Tuning a minibinder against a DUF924 domain-containing protein

The starting design was a 68-residue minibinder that laid two helices against its target, a DUF924 domain-containing protein. Every structure and every effect on binding described here was predicted by computer, not measured.

Target sequence: MTHPGQAPASLTPQDVVAFWRDAGPRQWFTKDAAFDERFRQHCGAAHMAAAARQLDAWLDEPDGALALMILLDQYPRNAYRGTAHMFATDPLALLFAERAIAAGHDLAVDPELRQFFYMPFEHAETVAAQNRAVALMEPLGADAVRWAVLHRDIIKRFGRFPHRNAALGRQTTQPEQEFLDTGGFSG

Starting design: MTREELREKMEILTARLFYHFDELGASKDNDARFRFLLEVVEIALERKLSEDEKAMLREVLDAEVKRR

Backbone model:
Amino acid sequence: MTHPGQAPASLTPQDVVAFWRDAGPRQWFTKDAAFDERFRQHCGAAHMAAAARQLDAWLDEPDGALALMILLDQYPRNAYRGTAHMFATDPLALLFAERAIAAGHDLAVDPELRQFFYMPFEHAETVAAQNRAVALMEPLGADAVRWAVLHRDIIKRFGRFPHRNAALGRQTTQPEQEFLDTGGFSG
Amino acid sequence: MTREELREKMEILTARLFYHFDELGASKDNDARFRFLLEVVEIALERKLSEDEKAMLREVLDAEVKRR
Repeated sequence: MTHPGQAPASLTPQDVVAFWRDAGPRQWFTKDAAFDERFRQHCGAAHMAAAARQLDAWLDEPDGALALMILLDQYPRNAYRGTAHMFATDPLALLFAERAIAAGHDLAVDPELRQFFYMPFEHAETVAAQNRAVALMEPLGADAVRWAVLHRDIIKRFGRFPHRNAALGRQTTQPEQEFLDTGGFSG
Repeated sequence: MTREELREKMEILTARLFYHFDELGASKDNDARFRFLLEVVEIALERKLSEDEKAMLREVLDAEVKRR
């Protein structure tokens, strides 16, 4: 693992975005150890630099802001599976997503990648962020909204995502355990 | 769309289900997973699935569960 603050001299926002675009929807949502290793090799130093606040200037451009979403919200979910570190940069990703959307950057990227500006809101454990996620997903289609409503319903019910409790060292309550035992999709 | 295109879309949506919900441990209730997944697939396609297509979706879900 590289030290915080190091980034490859040649890695650009465009390199990060191209890596993610080339991966495509199948890789975005699948556990794949080989893909995780490629992501670590390609982006690990840049993730640490972003987390150390050395890449904030990337927010100035649409693809730079998108690269920061990938590095802070998505990369840890691949690189740090099963650990508390999966979620460690979620607050920074959310802060940057708010700023990027206020600047209009989400509307200036490839529409297929636009959703990644909104996922930090879906990942946040507050009702306010969840309400923003549902609203932001509306132009992306009814299925995007359905995924967002799924997240919001859980946060409205428990104030947090119970399926994160083990990784975060949080004690699961009885209502949360009942939710987890049913698979979360009682019908 | 072709049957193979439909299966690929089902596979992506199934992976997305697990991405969003079960990353650290699978829910044990595959019938509940299937019902939610069916809802999302039908929303995405803007139509209902036939019984044959539902059987394919069940197969896709079962394969993903086995892979994890």

On the binder's first helix, Glu8 and Glu11 formed salt bridges with target Arg26, while Ala15, Arg16 and Tyr19 gathered around target Phe29. The second helix lay along target Ala142, Asp143 and Arg146. Both helices touched target Trp147 and Phe185. Each mutant of the binder was made from, and compared with, the best design so far, called the baseline.

The first mutant changed Phe36 to Val, in the second helix, where the ring had rested against target Arg146, Trp147, Leu150 and Phe185. The predicted outcome for engagement of the target was a loss. Valine reached only Phe185, suggesting that a short, branched side chain could not span this broad patch. Phe36 was retained.

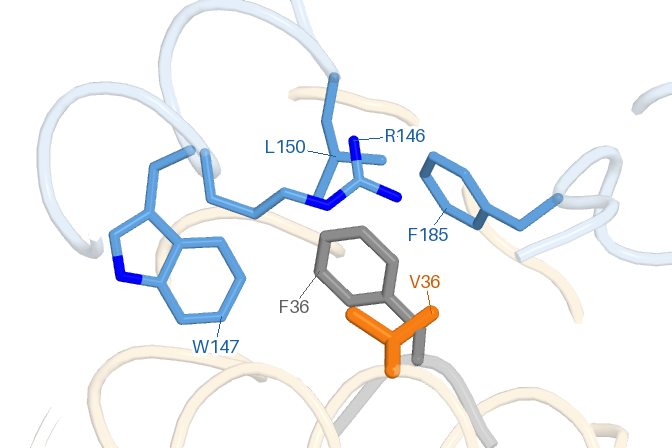
Phe36 to Val beside target Arg146, Trp147, Leu150 and Phe185, with the old side chain gray, the new one orange and target residues blue. The close-ups each come from a single predicted structure, whose polar contacts are dashed; the text follows the consensus of the predictions, so the two can differ.

The next mutant changed Leu24 to Ile, at the end of the first helix, and Ala26 to Gly, in the following loop. Leucine had touched target His163, while alanine had no consistent partner. For predicted binding, the pair was beneficial, and it entered the baseline. Ile24 settled among target Leu150, His151, Ile154 and Phe161, and Gly26 grazed target Gly183. Binder Glu23 gained a salt bridge with target Arg164, though binder His20 lost its hydrogen bond to target His151. Better hydrophobic burial or a more accommodating loop could have been responsible.

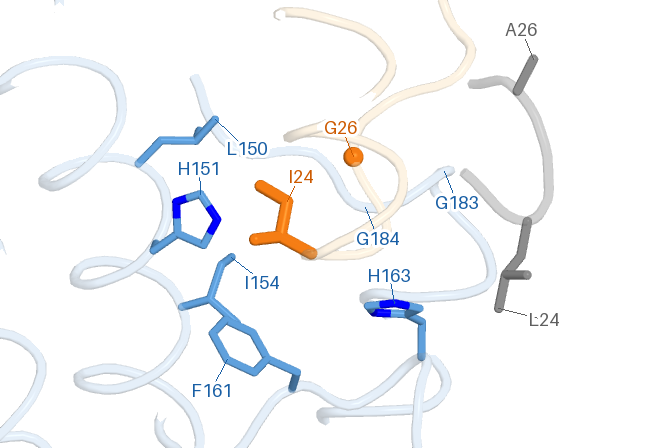
Leu24 to Ile and Ala26 to Gly, with the old binder laid onto the new pose, near target Leu150, His151, Ile154, Phe161, His163 and Gly183.

Arg16 to Lys was then combined with Ser27 to Pro. The arginine had touched target Phe29 and Trp147 and hydrogen-bonded to Gln115, and the loop serine had shared a backbone hydrogen bond with target Gly183. Relative to the baseline, this mutant was predicted to be a better binder, and both mutations were kept. Lys16 touched only Phe29, Pro27 lay against target Phe185, and binder Gly26 took over the bond to Gly183. Proline may have steadied the loop while offering a nonpolar face, although this comparison could not apportion the credit.

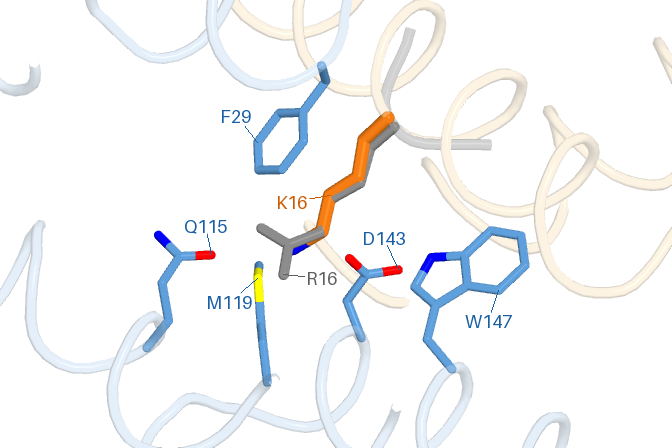
Arg16 to Lys, with target Phe29, Gln115, Met119, Asp143 and Trp147.

Another mutant changed Ile24 to Leu and Gly26 to Tyr. Isoleucine had been sitting among target Trp147, Leu150, His151, Ile154 and Phe161, with glycine bonded to the backbone of target Gly183. The computed outcome for engagement was a large loss, and the baseline stood. Leucine kept the same neighbors, and tyrosine preserved the backbone bond while adding contact with target Phe185, so the contacts did not explain the result. Strain in the loop or a poorer fit of leucine was possible.

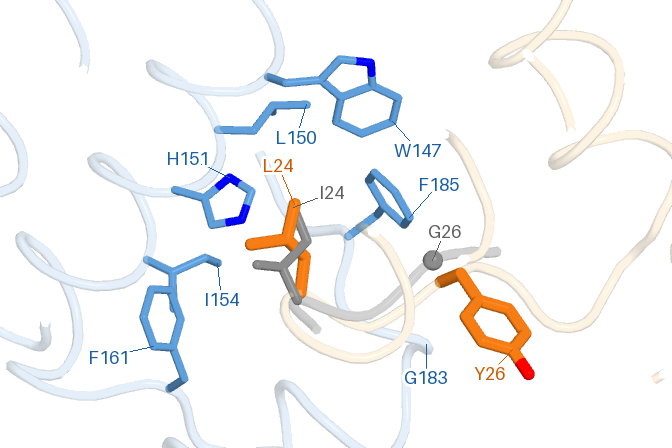
Ile24 to Leu and Gly26 to Tyr, with target Trp147, Leu150, His151, Ile154, Phe161, Gly183 and Phe185.

In the first helix, His20 to Met was paired with Phe21 to Met. Both rings had touched target Trp147, and the histidine also met target His151. For modelled binding, the pair was neutral, and it was not adopted. Met20 kept both partners, whereas Met21 made no lasting contact. Small gains elsewhere, including a backbone hydrogen bond from binder Gly25 to target His163, may have compensated.

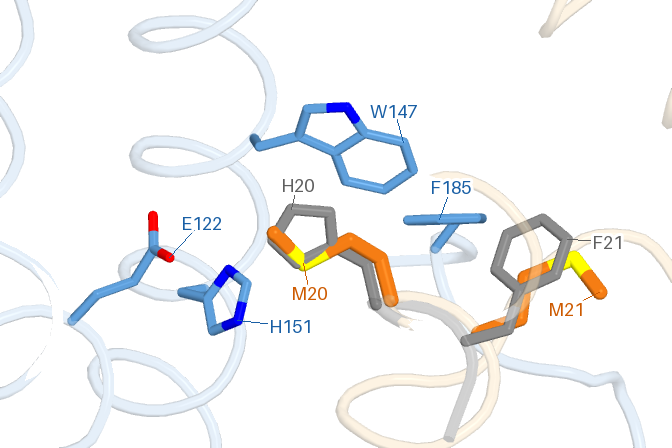
His20 to Met and Phe21 to Met, with target Glu122, Trp147, His151 and Phe185.

Next came Lys16 to Arg alone, replacing a side chain that leaned on target Phe29. The mutant was predicted to bind about as well as the baseline, so lysine stayed. Arginine recovered the hydrogen bond to target Gln115 without evident benefit. This reversal implied that the earlier gain from changing positions 16 and 27 together had come mainly from Pro27.

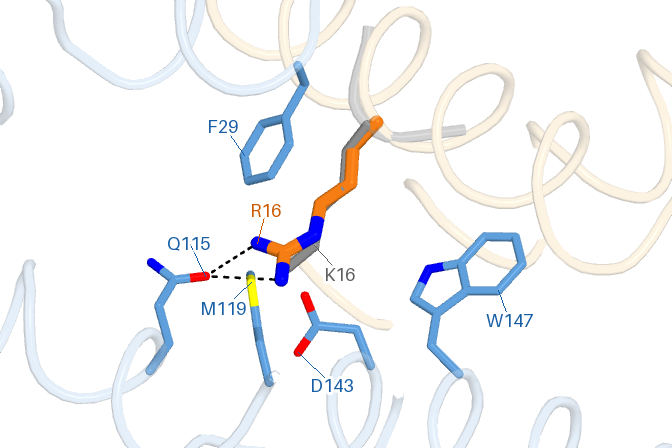
Lys16 to Arg, with target Phe29, Gln115, Met119, Asp143 and Trp147.

The mutation Gly26 to Ala added a methyl group to the loop residue whose backbone bonded to target Gly183. The expected result was weaker engagement, and glycine was retained. Alanine lost the hydrogen bond and only brushed Gly183. Glycine can adopt backbone angles that are costly for other residues, and the loop probably relied on that freedom, which would also fit the earlier mutant containing Tyr26.

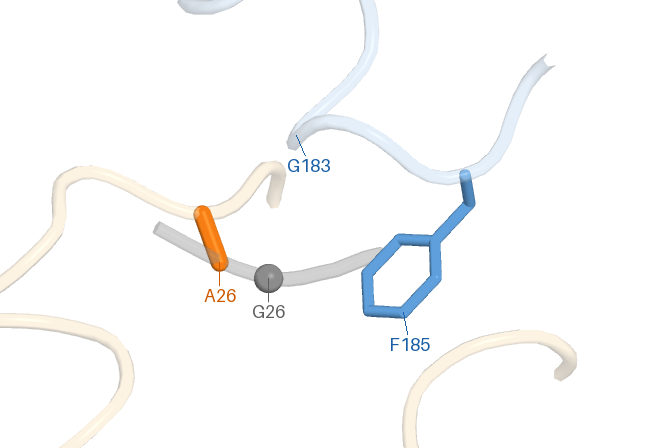
Gly26 to Ala, with target Gly183 and Phe185.

Ile24 to Phe was tried together with Val40 to Pro. The isoleucine had occupied the target pocket around Leu150 and Ile154, and the valine, in the second helix, had lightly touched target Asp143, Arg146 and Trp147. For predicted binding, the pair was severely detrimental, and it was discarded. Phe24 kept the pocket contacts and added target Phe185 and a backbone hydrogen bond to target His163, while Pro40 met target Arg146. Contacts alone therefore gave no explanation. Proline, which lacks the amide hydrogen needed within a helix, may have disturbed the fold, or the larger ring may have crowded the pocket.

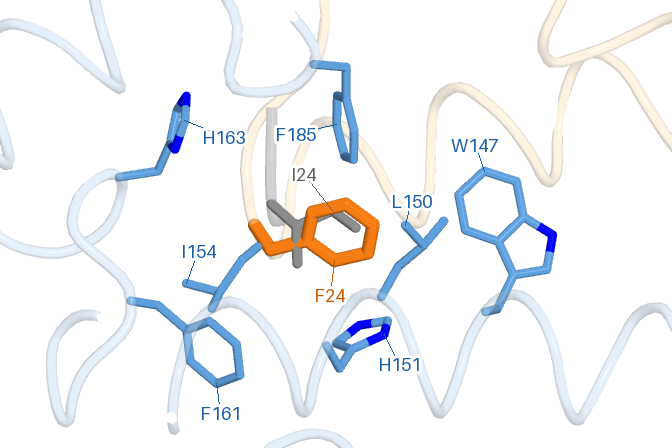
Ile24 to Phe, with target Trp147, Leu150, His151, Ile154, Phe161, His163 and Phe185.

Farther along the second helix, Ile43 to Leu altered a residue resting on target Ala142 and Asp143. Relative to the baseline, the mutation made a better binder in the model, and it was carried forward. Leucine kept both partners and also reached target Arg146, while binder Ile24 lost contact with target Trp147. Branching farther from the backbone probably suited this surface, and leucine's greater preference for helices may have helped.

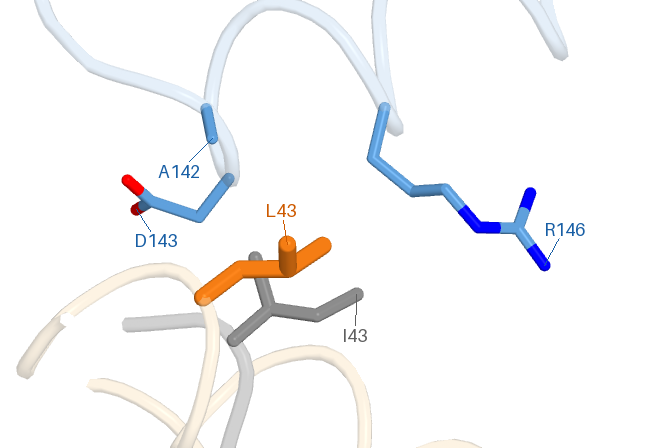
Ile43 to Leu, with target Ala142, Asp143 and Arg146.

The following mutant combined Glu11 to Gln with Phe21 to Tyr. Glutamate had formed a salt bridge with target Arg26, and phenylalanine had lain against target Trp147 and Phe185. The predicted outcome for engagement was essentially no change, and neither mutation was kept. Gln11 hydrogen-bonded to Arg26, and Tyr21 held both aromatic partners, so each replacement apparently did much of its predecessor's work.

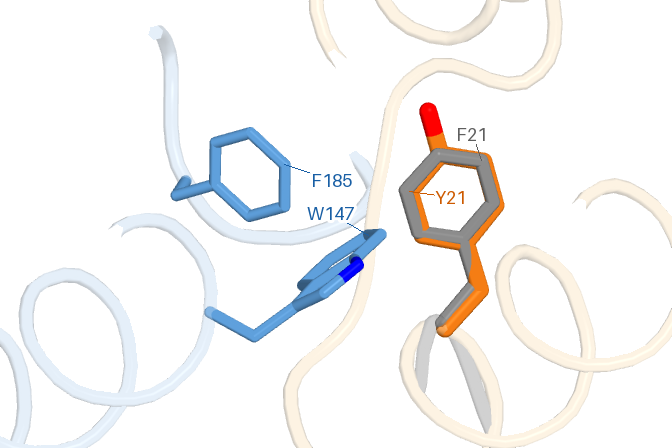
Phe21 to Tyr, with target Trp147 and Phe185.

Ile24 to Ser was then paired with Leu43 to Tyr. Isoleucine had contacted target Leu150, His151, Ile154 and Phe161, and leucine had covered target Ala142, Asp143 and Arg146. For computed binding, the pair was strongly detrimental, leaving the baseline in place. Serine kept only His151 of its pocket neighbors, though it gained a backbone hydrogen bond to target His163, and tyrosine lost Arg146. Vacating a hydrophobic pocket was a plausible cost, but it could not be separated from the effect of the bulky tyrosine.

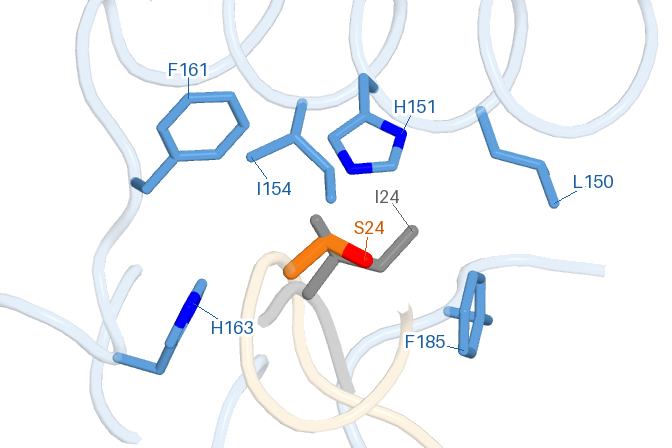
Ile24 to Ser, with target Leu150, His151, Ile154, Phe161, His163 and Phe185.

Glu23 to Ala shortened a first-helix side chain that had formed a salt bridge with target Arg77 and hydrogen bonds with target His123 and His151. The mutant was predicted to be an equivalent binder to the baseline, and it was not adopted. Alanine gave up all these interactions and merely skimmed target His163. Their value may have been offset by the cost of stripping water from a charged group.

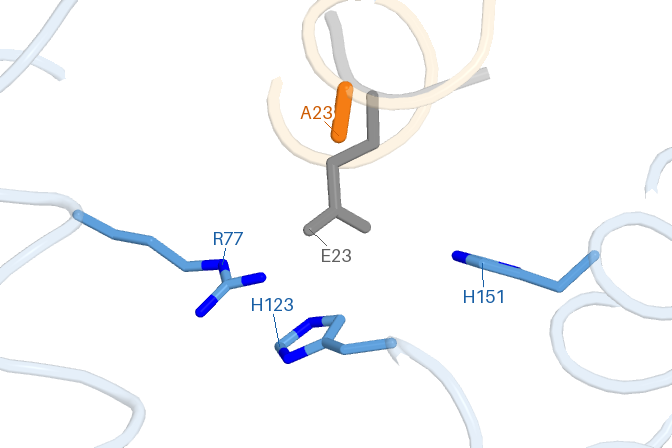
Glu23 to Ala, with target Arg77, His123 and His151.

His20 to Thr came with Ala44 to His. The original histidine had touched target Trp147 and His151, and the second-helix alanine had touched target Asp143. Modelled engagement was about unchanged, and the baseline stayed. Thr20 retained only Trp147, while His44 added a hydrogen bond to Asp143. Either both positions were tolerant or a loss and a gain cancelled.

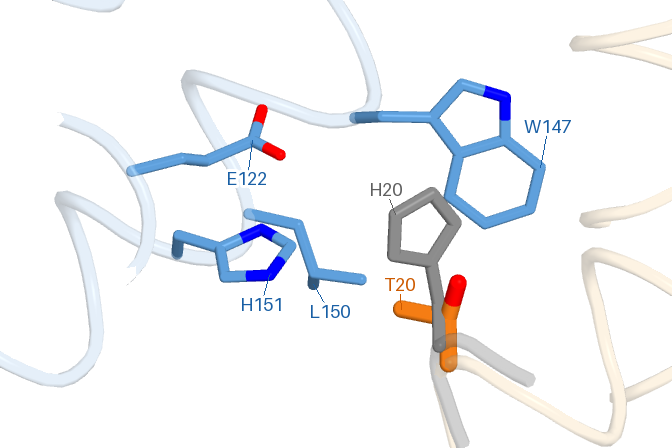
His20 to Thr, with target Glu122, Trp147, Leu150 and His151.

Glu23 to Ser placed a small polar residue where glutamate had engaged target Arg77, His123 and His151. For expected binding, the mutation was neutral, and glutamate remained. Like alanine, serine made only glancing contact with target His163, reinforcing the inference that this polar network contributed little overall.

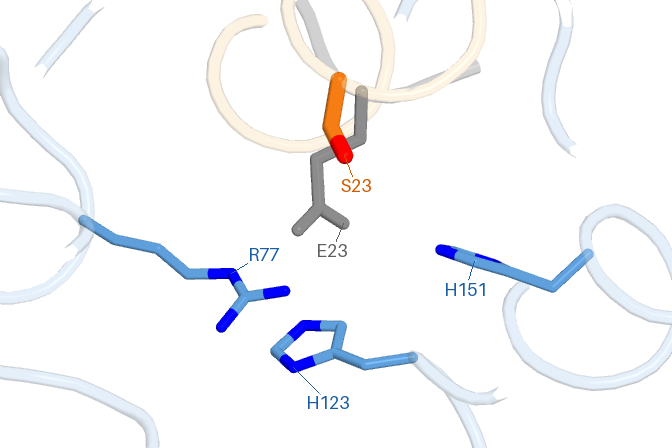
Glu23 to Ser, with target Arg77, His123 and His151.

His20 to Glu and Ala44 to Lys put charges where histidine had met target Trp147 and His151 and alanine had met target Asp143. Relative to the baseline, the mutant was a comparable binder by prediction, and it was set aside. Glu20 touched Trp147 and hydrogen-bonded to His151, but lay near the like charge of target Glu122. Lys44 rested on Asp143 without forming a salt bridge. Again, tolerance or offsetting effects could have accounted for the result.

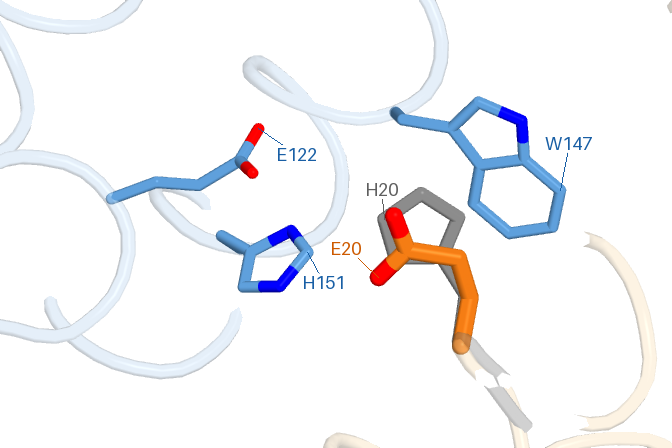
His20 to Glu, with target Glu122, Trp147 and His151.

The best design thus carried Leu24 to Ile, Ala26 to Gly, Arg16 to Lys, Ser27 to Pro and Ile43 to Leu. It was predicted to bind far better than the starting design, and its interface was modelled with confidence.

Final design: MTREELREKMEILTAKLFYHFDEIGGPKDNDARFRFLLEVVELALERKLSEDEKAMLREVLDAEVKRR

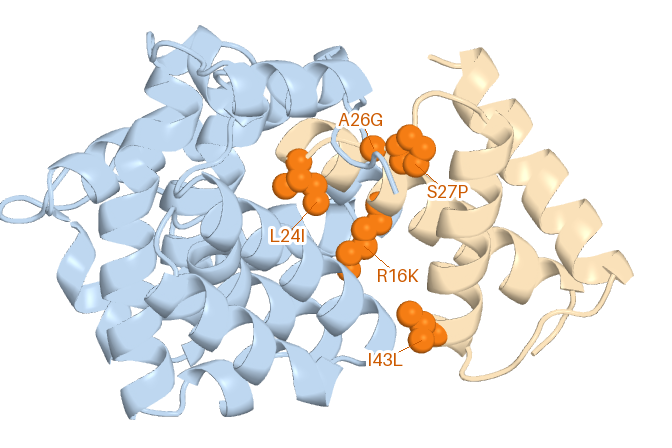
The final complex, with the target pale blue, the binder pale orange and side chains that differ from the start shown as orange spheres.

Overall, the predictions favored well-fitted nonpolar side chains and a particular loop shape. On the binder's second helix, they favored aromatic Phe36 against target Arg146 and Trp147, and Leu43 across target Ala142, Asp143 and Arg146. In the loop, they favored Gly26 bonded to target Gly183 and, by inference, Pro27 against target Phe185. Binder Ile24 appeared to suit the pocket of target Leu150, His151, Ile154 and Phe161, although that position was never changed alone. Binder positions 11, 16, 20, 21, 23 and 44 accepted the replacements tried, and extra polar contacts there brought no clear predicted gain. The predictions argued against shrinking position 36 or giving position 26 a side chain and, less certainly because the mutations were paired, against serine or phenylalanine at 24, proline at 40 and tyrosine at 43.